The target is a JAB domain-containing protein, or possibly one domain of it.

Target sequence: MESTSVKETIAALAQMEDWPSLWRLADSMSREVSILFDAEGSVWVDIGTRGHVSLAPPVGAVIPFRLWIHTHPWDPYWSQTDKDTLASYSTILQSALVLGHDRMKWARHGSPKESIESTGPLSSWSSEPCVYYPKNSEETREGF

Starting binder, a 64-residue helical minibinder: QREERLLAFADRILNYQVKQGVSEREVVRAQRVLLGFYPEDSERVFRRIFRRIRRVFRRLRRRQ

A model of the two together, with the target as the first chain:
Amino acid sequence: MESTSVKETIAALAQMEDWPSLWRLADSMSREVSILFDAEGSVWVDIGTRGHVSLAPPVGAVIPFRLWIHTHPWDPYWSQTDKDTLASYSTILQSALVLGHDRMKWARHGSPKESIESTGPLSSWSSEPCVYYPKNSEETREGF
Amino acid sequence: QREERLLAFADRILNYQVKQGVSEREVVRAQRVLLGFYPEDSERVFRRIFRRIRRVFRRLRRRQ
């Protein structure tokens, strides 16, 4: 399957906010994925490696970026590489989401209670507690 | 062509940063970091956008 078709599927799942399916797709490829939503809702997808994805800001995008999503192989947390990205994008990115296997973690601007760092470009970013994915119905799970 | 597209992008970033009230120091820092993703053009584009940044903030200070 061509990478363009996979990127279209990734974009569709992100637009649907189907975070568990998006994570499972990235996991099935053994790759991390990165998705940016720009100010007009255009979706920019990048496919990384097994344990890394980085994203240069797409030059054609409409500023600001509303949301940056990326996947981790297992646990959602802000790695040093992720913190570097948040710092780089701090003036043009509104929110970020990291996906793990069973839960996700948000970072947003404007929440002073849980800033990622007390000083510097990360001080405007607040990290939120993990949110578990909604459970599938018992019937759905049992019927497979 | 690449340089002009990147400069136009940097200018869109600048317009947003100013609209959001980002300080001149932070505008310069963020622009340099973001342009660093494009190393072949980053120095030339940064010099051009830096002049625009200084001009914009000089005008804003004069309105005070």
């Amino acid at each position: 399957m061509e990478s363009t078709s996979v990127k279209e599927t990734i974009a569709a799942l992100a637009q649907m906010e189907d975070w568990p399916s998006l994570w499972r797709l990235a996991d099935s490829m053994s790759r991390e994925v990165s998705i940016l939503f720009d100010a007009e809702g255009s979706v920019w997808v990048d496919i990384g490696t097994r344990g890394h994805v980085s994203l240069a800001p797409p030059v054609g995008a409409v500023i600001p970026f509303r949301l940056w999503i990326h996947t981790h192989p297992w646990d959602p947390y802000w790695s040093q590489t992720d913190k570097d990205t948040l710092a780089s994008y701090s003036t043009i990115l509104q929110s970020a989401l990291v996906l793990g296997h069973d839960r996700m973690k948000w970072a947003r601007h404007g929440s002073p209670k849980e800033s990622i760092e007390s000083t510097g470009p990360l001080s405007s970013w607040s990290s939120e507690p993990c949110v578990y994915y909604p459970k599938n119905s018992e019937e759905t799970r049992e019927g497979f | 062509q690449r340089e002009e597209r990147l400069l136009a992008f940097a200018d869109r970033i600048l317009n947003y940063q100013v609209k959001q009230g980002v300080s001149e120091r932070e505008v310069v820092r963020a622009q340099r970091v973001l342009l660093g993703f494009y190393p072949e053009d980053s120095e030339r584009v940064f010099r051009r956008i830096f002049r625009r940044i200084r001009r914009v903030f000089r005008r804003l200070r004069r309105r005070q």

The site combines a target loop running from V53 to P64 with a neighboring patch of S88, S90, T91, I92 and Q94. Every structure here, and every gain, loss or tie, is computed rather than measured.

## Step 1: F9E

Problem: Could you tell me whether F9E is likely to hurt the interaction with the target?

Solution: Yes, the predicted damage is large. In the binder's first helix, F9 rests against target P57, P58, V59 and I63. With glutamate, no reliable pose emerges, probably because a charge suits this nonpolar patch poorly.

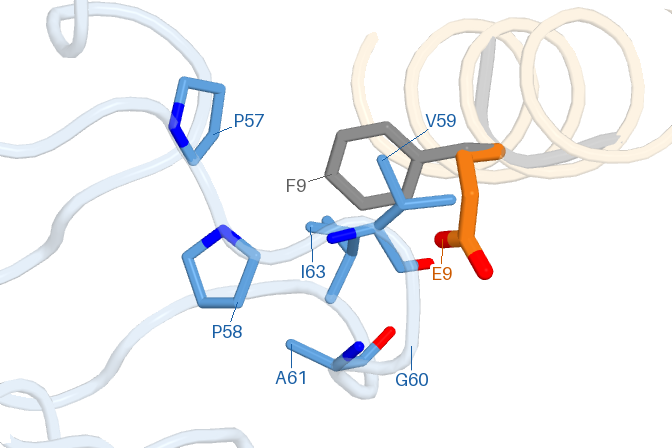
F9E on the parent's pose near target P57, V59 and I63, with the old side chain gray, the new one orange and target residues blue. Throughout, dashed lines are the polar contacts of just the one model drawn; the discussion ignores those that don't recur across predictions.

## Step 2: F9W

Problem: F9W would impair recognition of the target. True?

Solution: True, predicted recognition falls sharply. W9 keeps target P57 and V59, reaches G60 and hydrogen-bonds to the A61 backbone, but leaves P58 and I63. Binder R12 also loses its backbone hydrogen bonds, suggesting that the larger ring disturbs the fit.

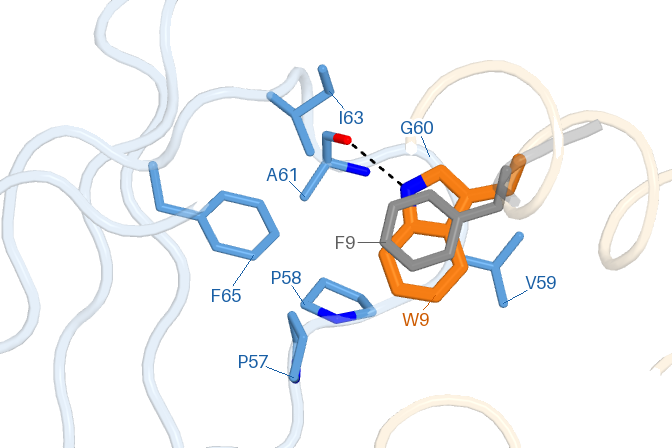
F9W beside target P57 through A61 and I63.

## Step 3: I13K/R29Q

Problem: Does I13K/R29Q make the binder less effective?

Solution: Yes, it is predicted to be far less effective. Binder I13 lies against target I63 and I92, while R29, in the second helix, hydrogen-bonds to S90 and the A87 backbone. The variant has no dependable pose. Burying lysine between isoleucines may be costly, but either mutation could be responsible.

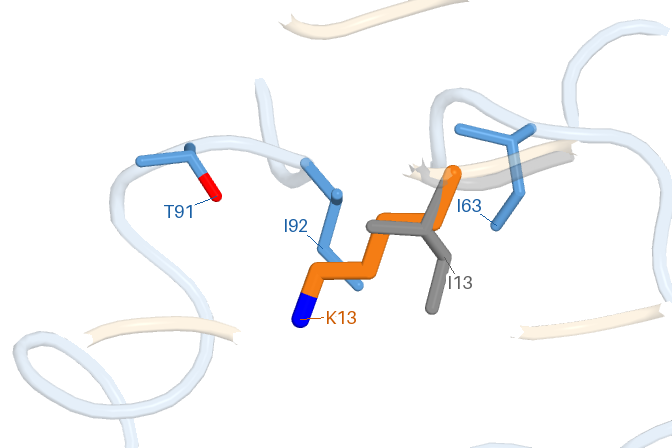
I13K on the parent's pose near target I63, T91 and I92.

## Step 4: D11V

Problem: Is binding lower or higher after D11V?

Solution: Higher, by prediction, and D11V enters the parent sequence. Neither side chain at this first-helix position touches the target steadily, so contacts do not explain the gain.

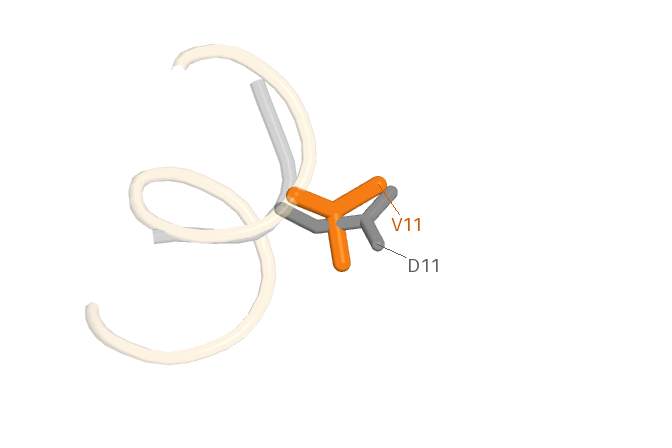
D11V, with no target residue close enough to draw.

## Step 5: R12Q/S42A

Problem: Does R12Q/S42A reduce binding?

Solution: No, predicted binding increases, and both mutations join the parent sequence. Binder R12 hydrogen-bonds to the backbone of target V59 and A61. Q12 instead bonds to the A61 and I63 backbone and nestles against V62 and I63. Its amide can both donate and accept hydrogen bonds, which may suit an exposed backbone. Position 42, in the third helix, has no steady contact either way, but its contribution cannot be separated.

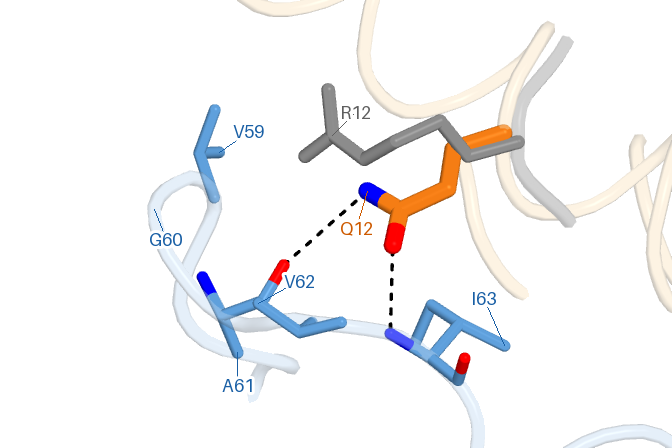
R12Q alongside target V59 through I63.

## Step 6: L34G/Y38M

Problem: Would you expect L34G/Y38M to hurt the interaction?

Solution: Yes, the modelled loss is severe. Binder L34, in the second helix, touches target I92. Y38, in the following loop, covers A56, P57 and V59 and hydrogen-bonds to the P57 backbone. No trustworthy pose remains. Glycine removes packing and can loosen a helix, while methionine lacks the hydroxyl, so either may contribute.

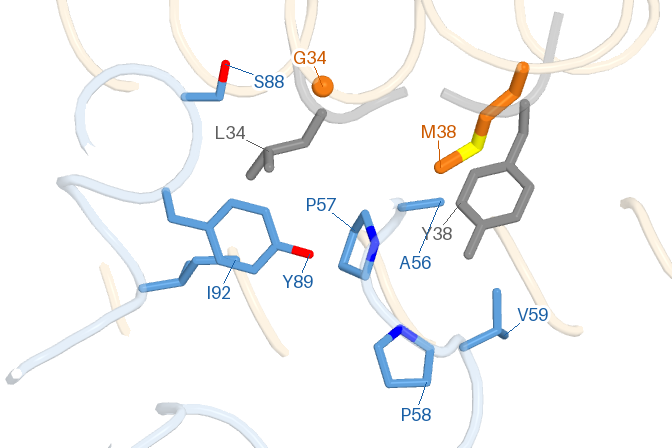
L34G/Y38M on the parent's pose near target P57, V59 and I92.

## Step 7: F9H/E26D

Problem: F9H/E26D would impair recognition. True?

Solution: True, and by a wide predicted margin. H9 retains only target V59 from the patch F9 covers. Binder E26 just grazes S90 and T91, and D26 has no steady contact. The smaller, more polar ring is the likelier cause, though it is not isolated here.

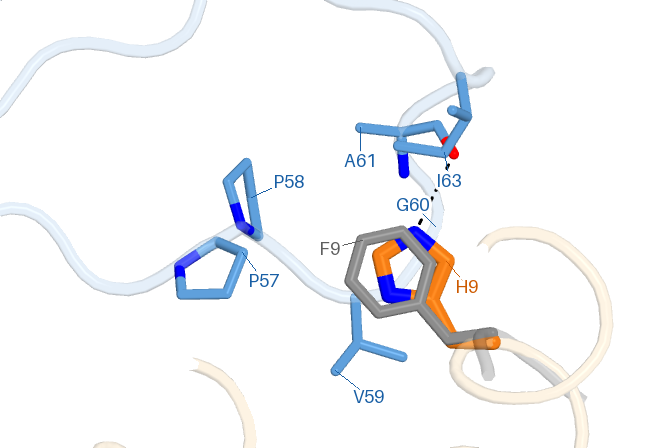
F9H near target P57, P58, V59 and I63.

## Step 8: F9A/F37M

Problem: Does F9A/F37M render the binder less effective?

Solution: Yes, much less so in the prediction. Besides F9, this removes the ring of binder F37, which spans target V53 through P57 and S88 from the second helix. No credible pose is found, plausibly because so much nonpolar packing disappears at once.

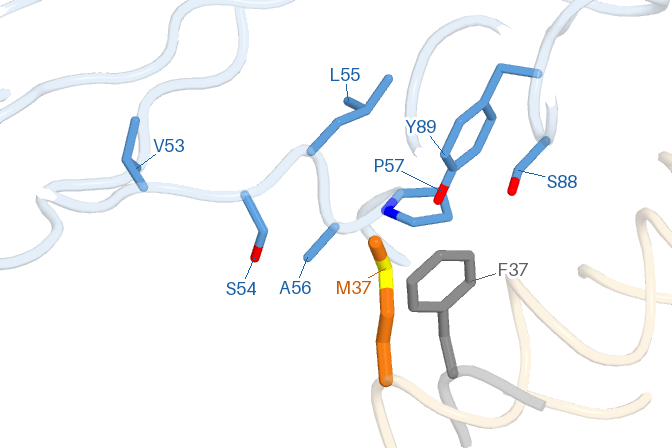
F37M near target V53 through P57 and S88.

## Step 9: Q17E

Problem: Does binding end up lower or higher with Q17E?

Solution: Predicted binding is far lower. In the first helix, Q17 and E17 both touch and hydrogen-bond to target T91, so the contacts leave this unexplained. A partly buried negative charge is one possibility.

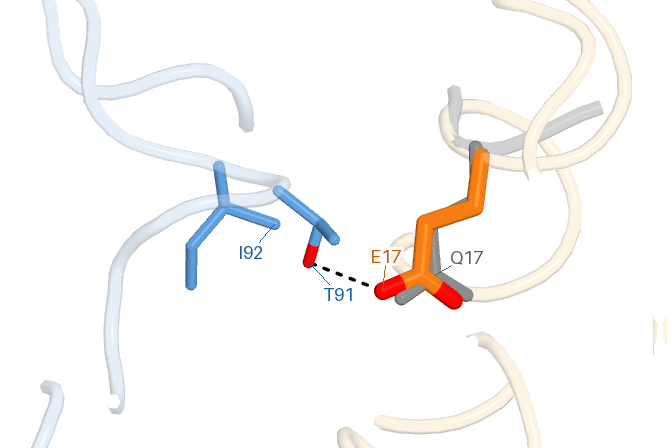
Q17E next to target T91 and I92.

## Step 10: Q12I

Problem: Does Q12I reduce binding?

Solution: Yes, the computed drop is large. I12 still touches target I63 but loses V62, and its side chain cannot hydrogen-bond to the A61 and I63 backbone. Nonpolar contact alone seems insufficient here.

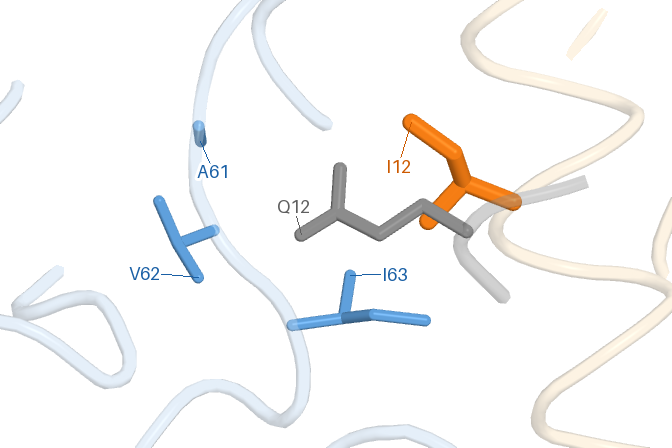
Q12I beside target A61, V62 and I63.

## Step 11: E26Q/Y38W

Problem: Could you say whether E26Q/Y38W is likely to hurt the interaction?

Solution: No, the predicted interaction stays about the same, and the parent sequence is kept. Q26 gives up a marginal contact. W38 still covers target P57 and V59, without the A56 contact or the P57 hydrogen bond. Aromatic packing may therefore matter more than that bond.

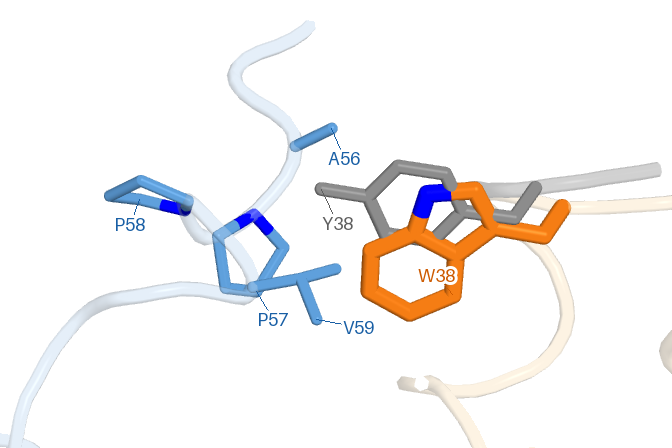
Y38W near target A56 through V59.

## Step 12: R2E/F37H

Problem: R2E/F37H would impair recognition. True?

Solution: True, modelled recognition declines. Binder position 2 has no steady contact before or after. H37 hydrogen-bonds to target Y89 and the L55 backbone, but of the phenylalanine's broad packing it keeps only A56. Binder L34 also leaves target I92. Lost packing or the charge reversal could be responsible.

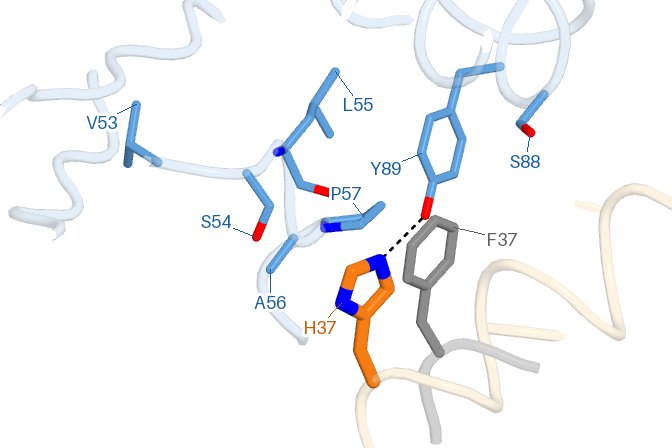
F37H near target L55, A56, P57 and Y89.

## Step 13: F9E

Problem: Does F9E make the current parent sequence less effective?

Solution: Yes, far less effective, as computed. The pose shifts, with E9 leaving the nonpolar patch to hydrogen-bond with target S3, T4 and S5. Binder Q12 loses its backbone bonds too. These new polar contacts apparently cannot replace the original fit.

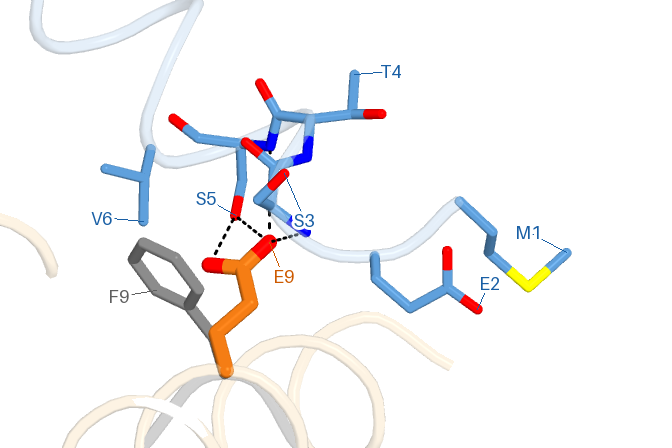
F9E near target M1 through V6, with the parent laid onto the variant's pose.

## Step 14: Q12K

Problem: Is binding lower or higher after Q12K?

Solution: Lower, according to the prediction. K12 makes no steady contact, giving up the hold on target A61, V62 and I63. Lysine can only donate hydrogen bonds, so it probably cannot mimic the amide.

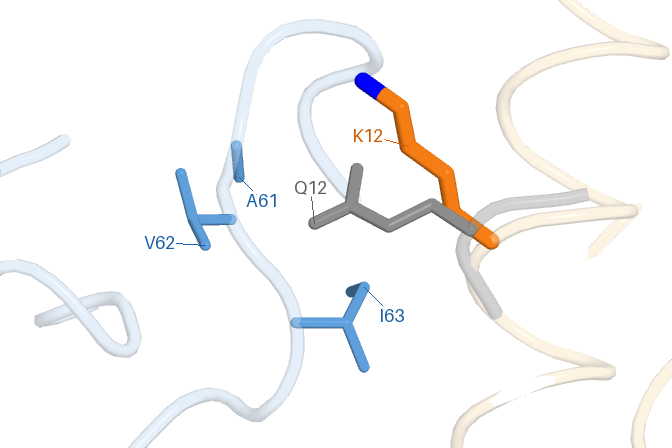
Q12K beside target A61, V62 and I63.

## Step 15: L34V/F37H

Problem: Does L34V/F37H reduce binding?

Solution: No, predicted binding roughly holds, and the parent sequence stays. V34 touches target P57 in place of I92. H37 again bonds to L55 and Y89, now touching both A56 and P57. Compared with step 12, this suggests that tolerance for histidine depends on the accompanying mutation.

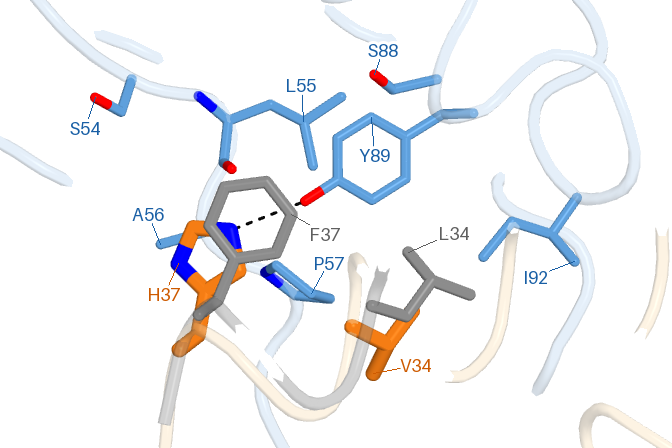
L34V/F37H near target L55, P57, Y89 and I92.

## Step 16: F9H/F37W

Problem: Is F9H/F37W likely to hurt the interaction?

Solution: Yes, the predicted loss is large. Both binder phenylalanines on the target loop are replaced, and no reliable pose results. H9 also features in the loss at step 7, so W37 cannot be judged separately.

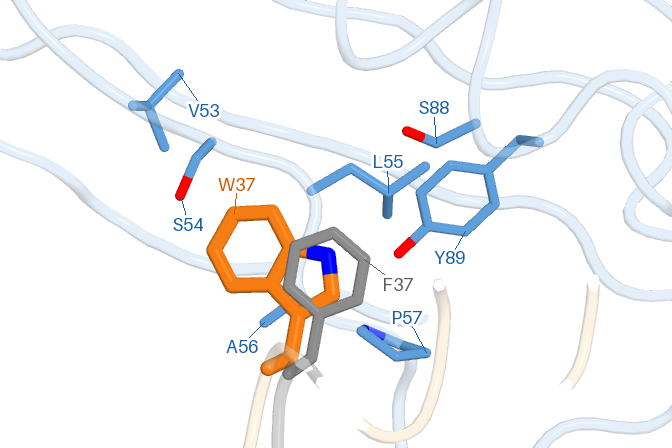
F37W near target V53 through P57 and S88.

## What the target wants

The best design carries D11V/R12Q/S42A and is predicted to bind far better than the start.

Final sequence: QREERLLAFAVQILNYQVKQGVSEREVVRAQRVLLGFYPEDAERVFRRIFRRIRRVFRRLRRRQ

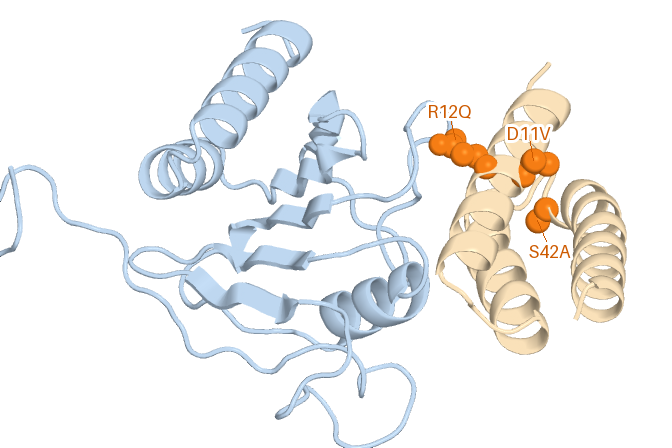
The final complex, with the target pale blue, the binder pale orange and the changed side chains as orange spheres.

The predictions favor phenylalanine at binder position 9, over target P57, P58, V59 and I63, and glutamine at 12, bonding to the A61 and I63 backbone. Neutral Q17 is preferred beside target T91. Binder I13 and L34 supply nonpolar contact with target I92, though neither is mutated alone. Rings at binder positions 37 and 38 cover the target loop around P57, with F37 and Y38 retained and H37 or W38 tolerated in particular pairings. Away from the interface, valine is favored over aspartate at 11.

The predictions argue against a charged, smaller or bulkier side chain at 9, isoleucine or lysine at 12, and glutamate at 17.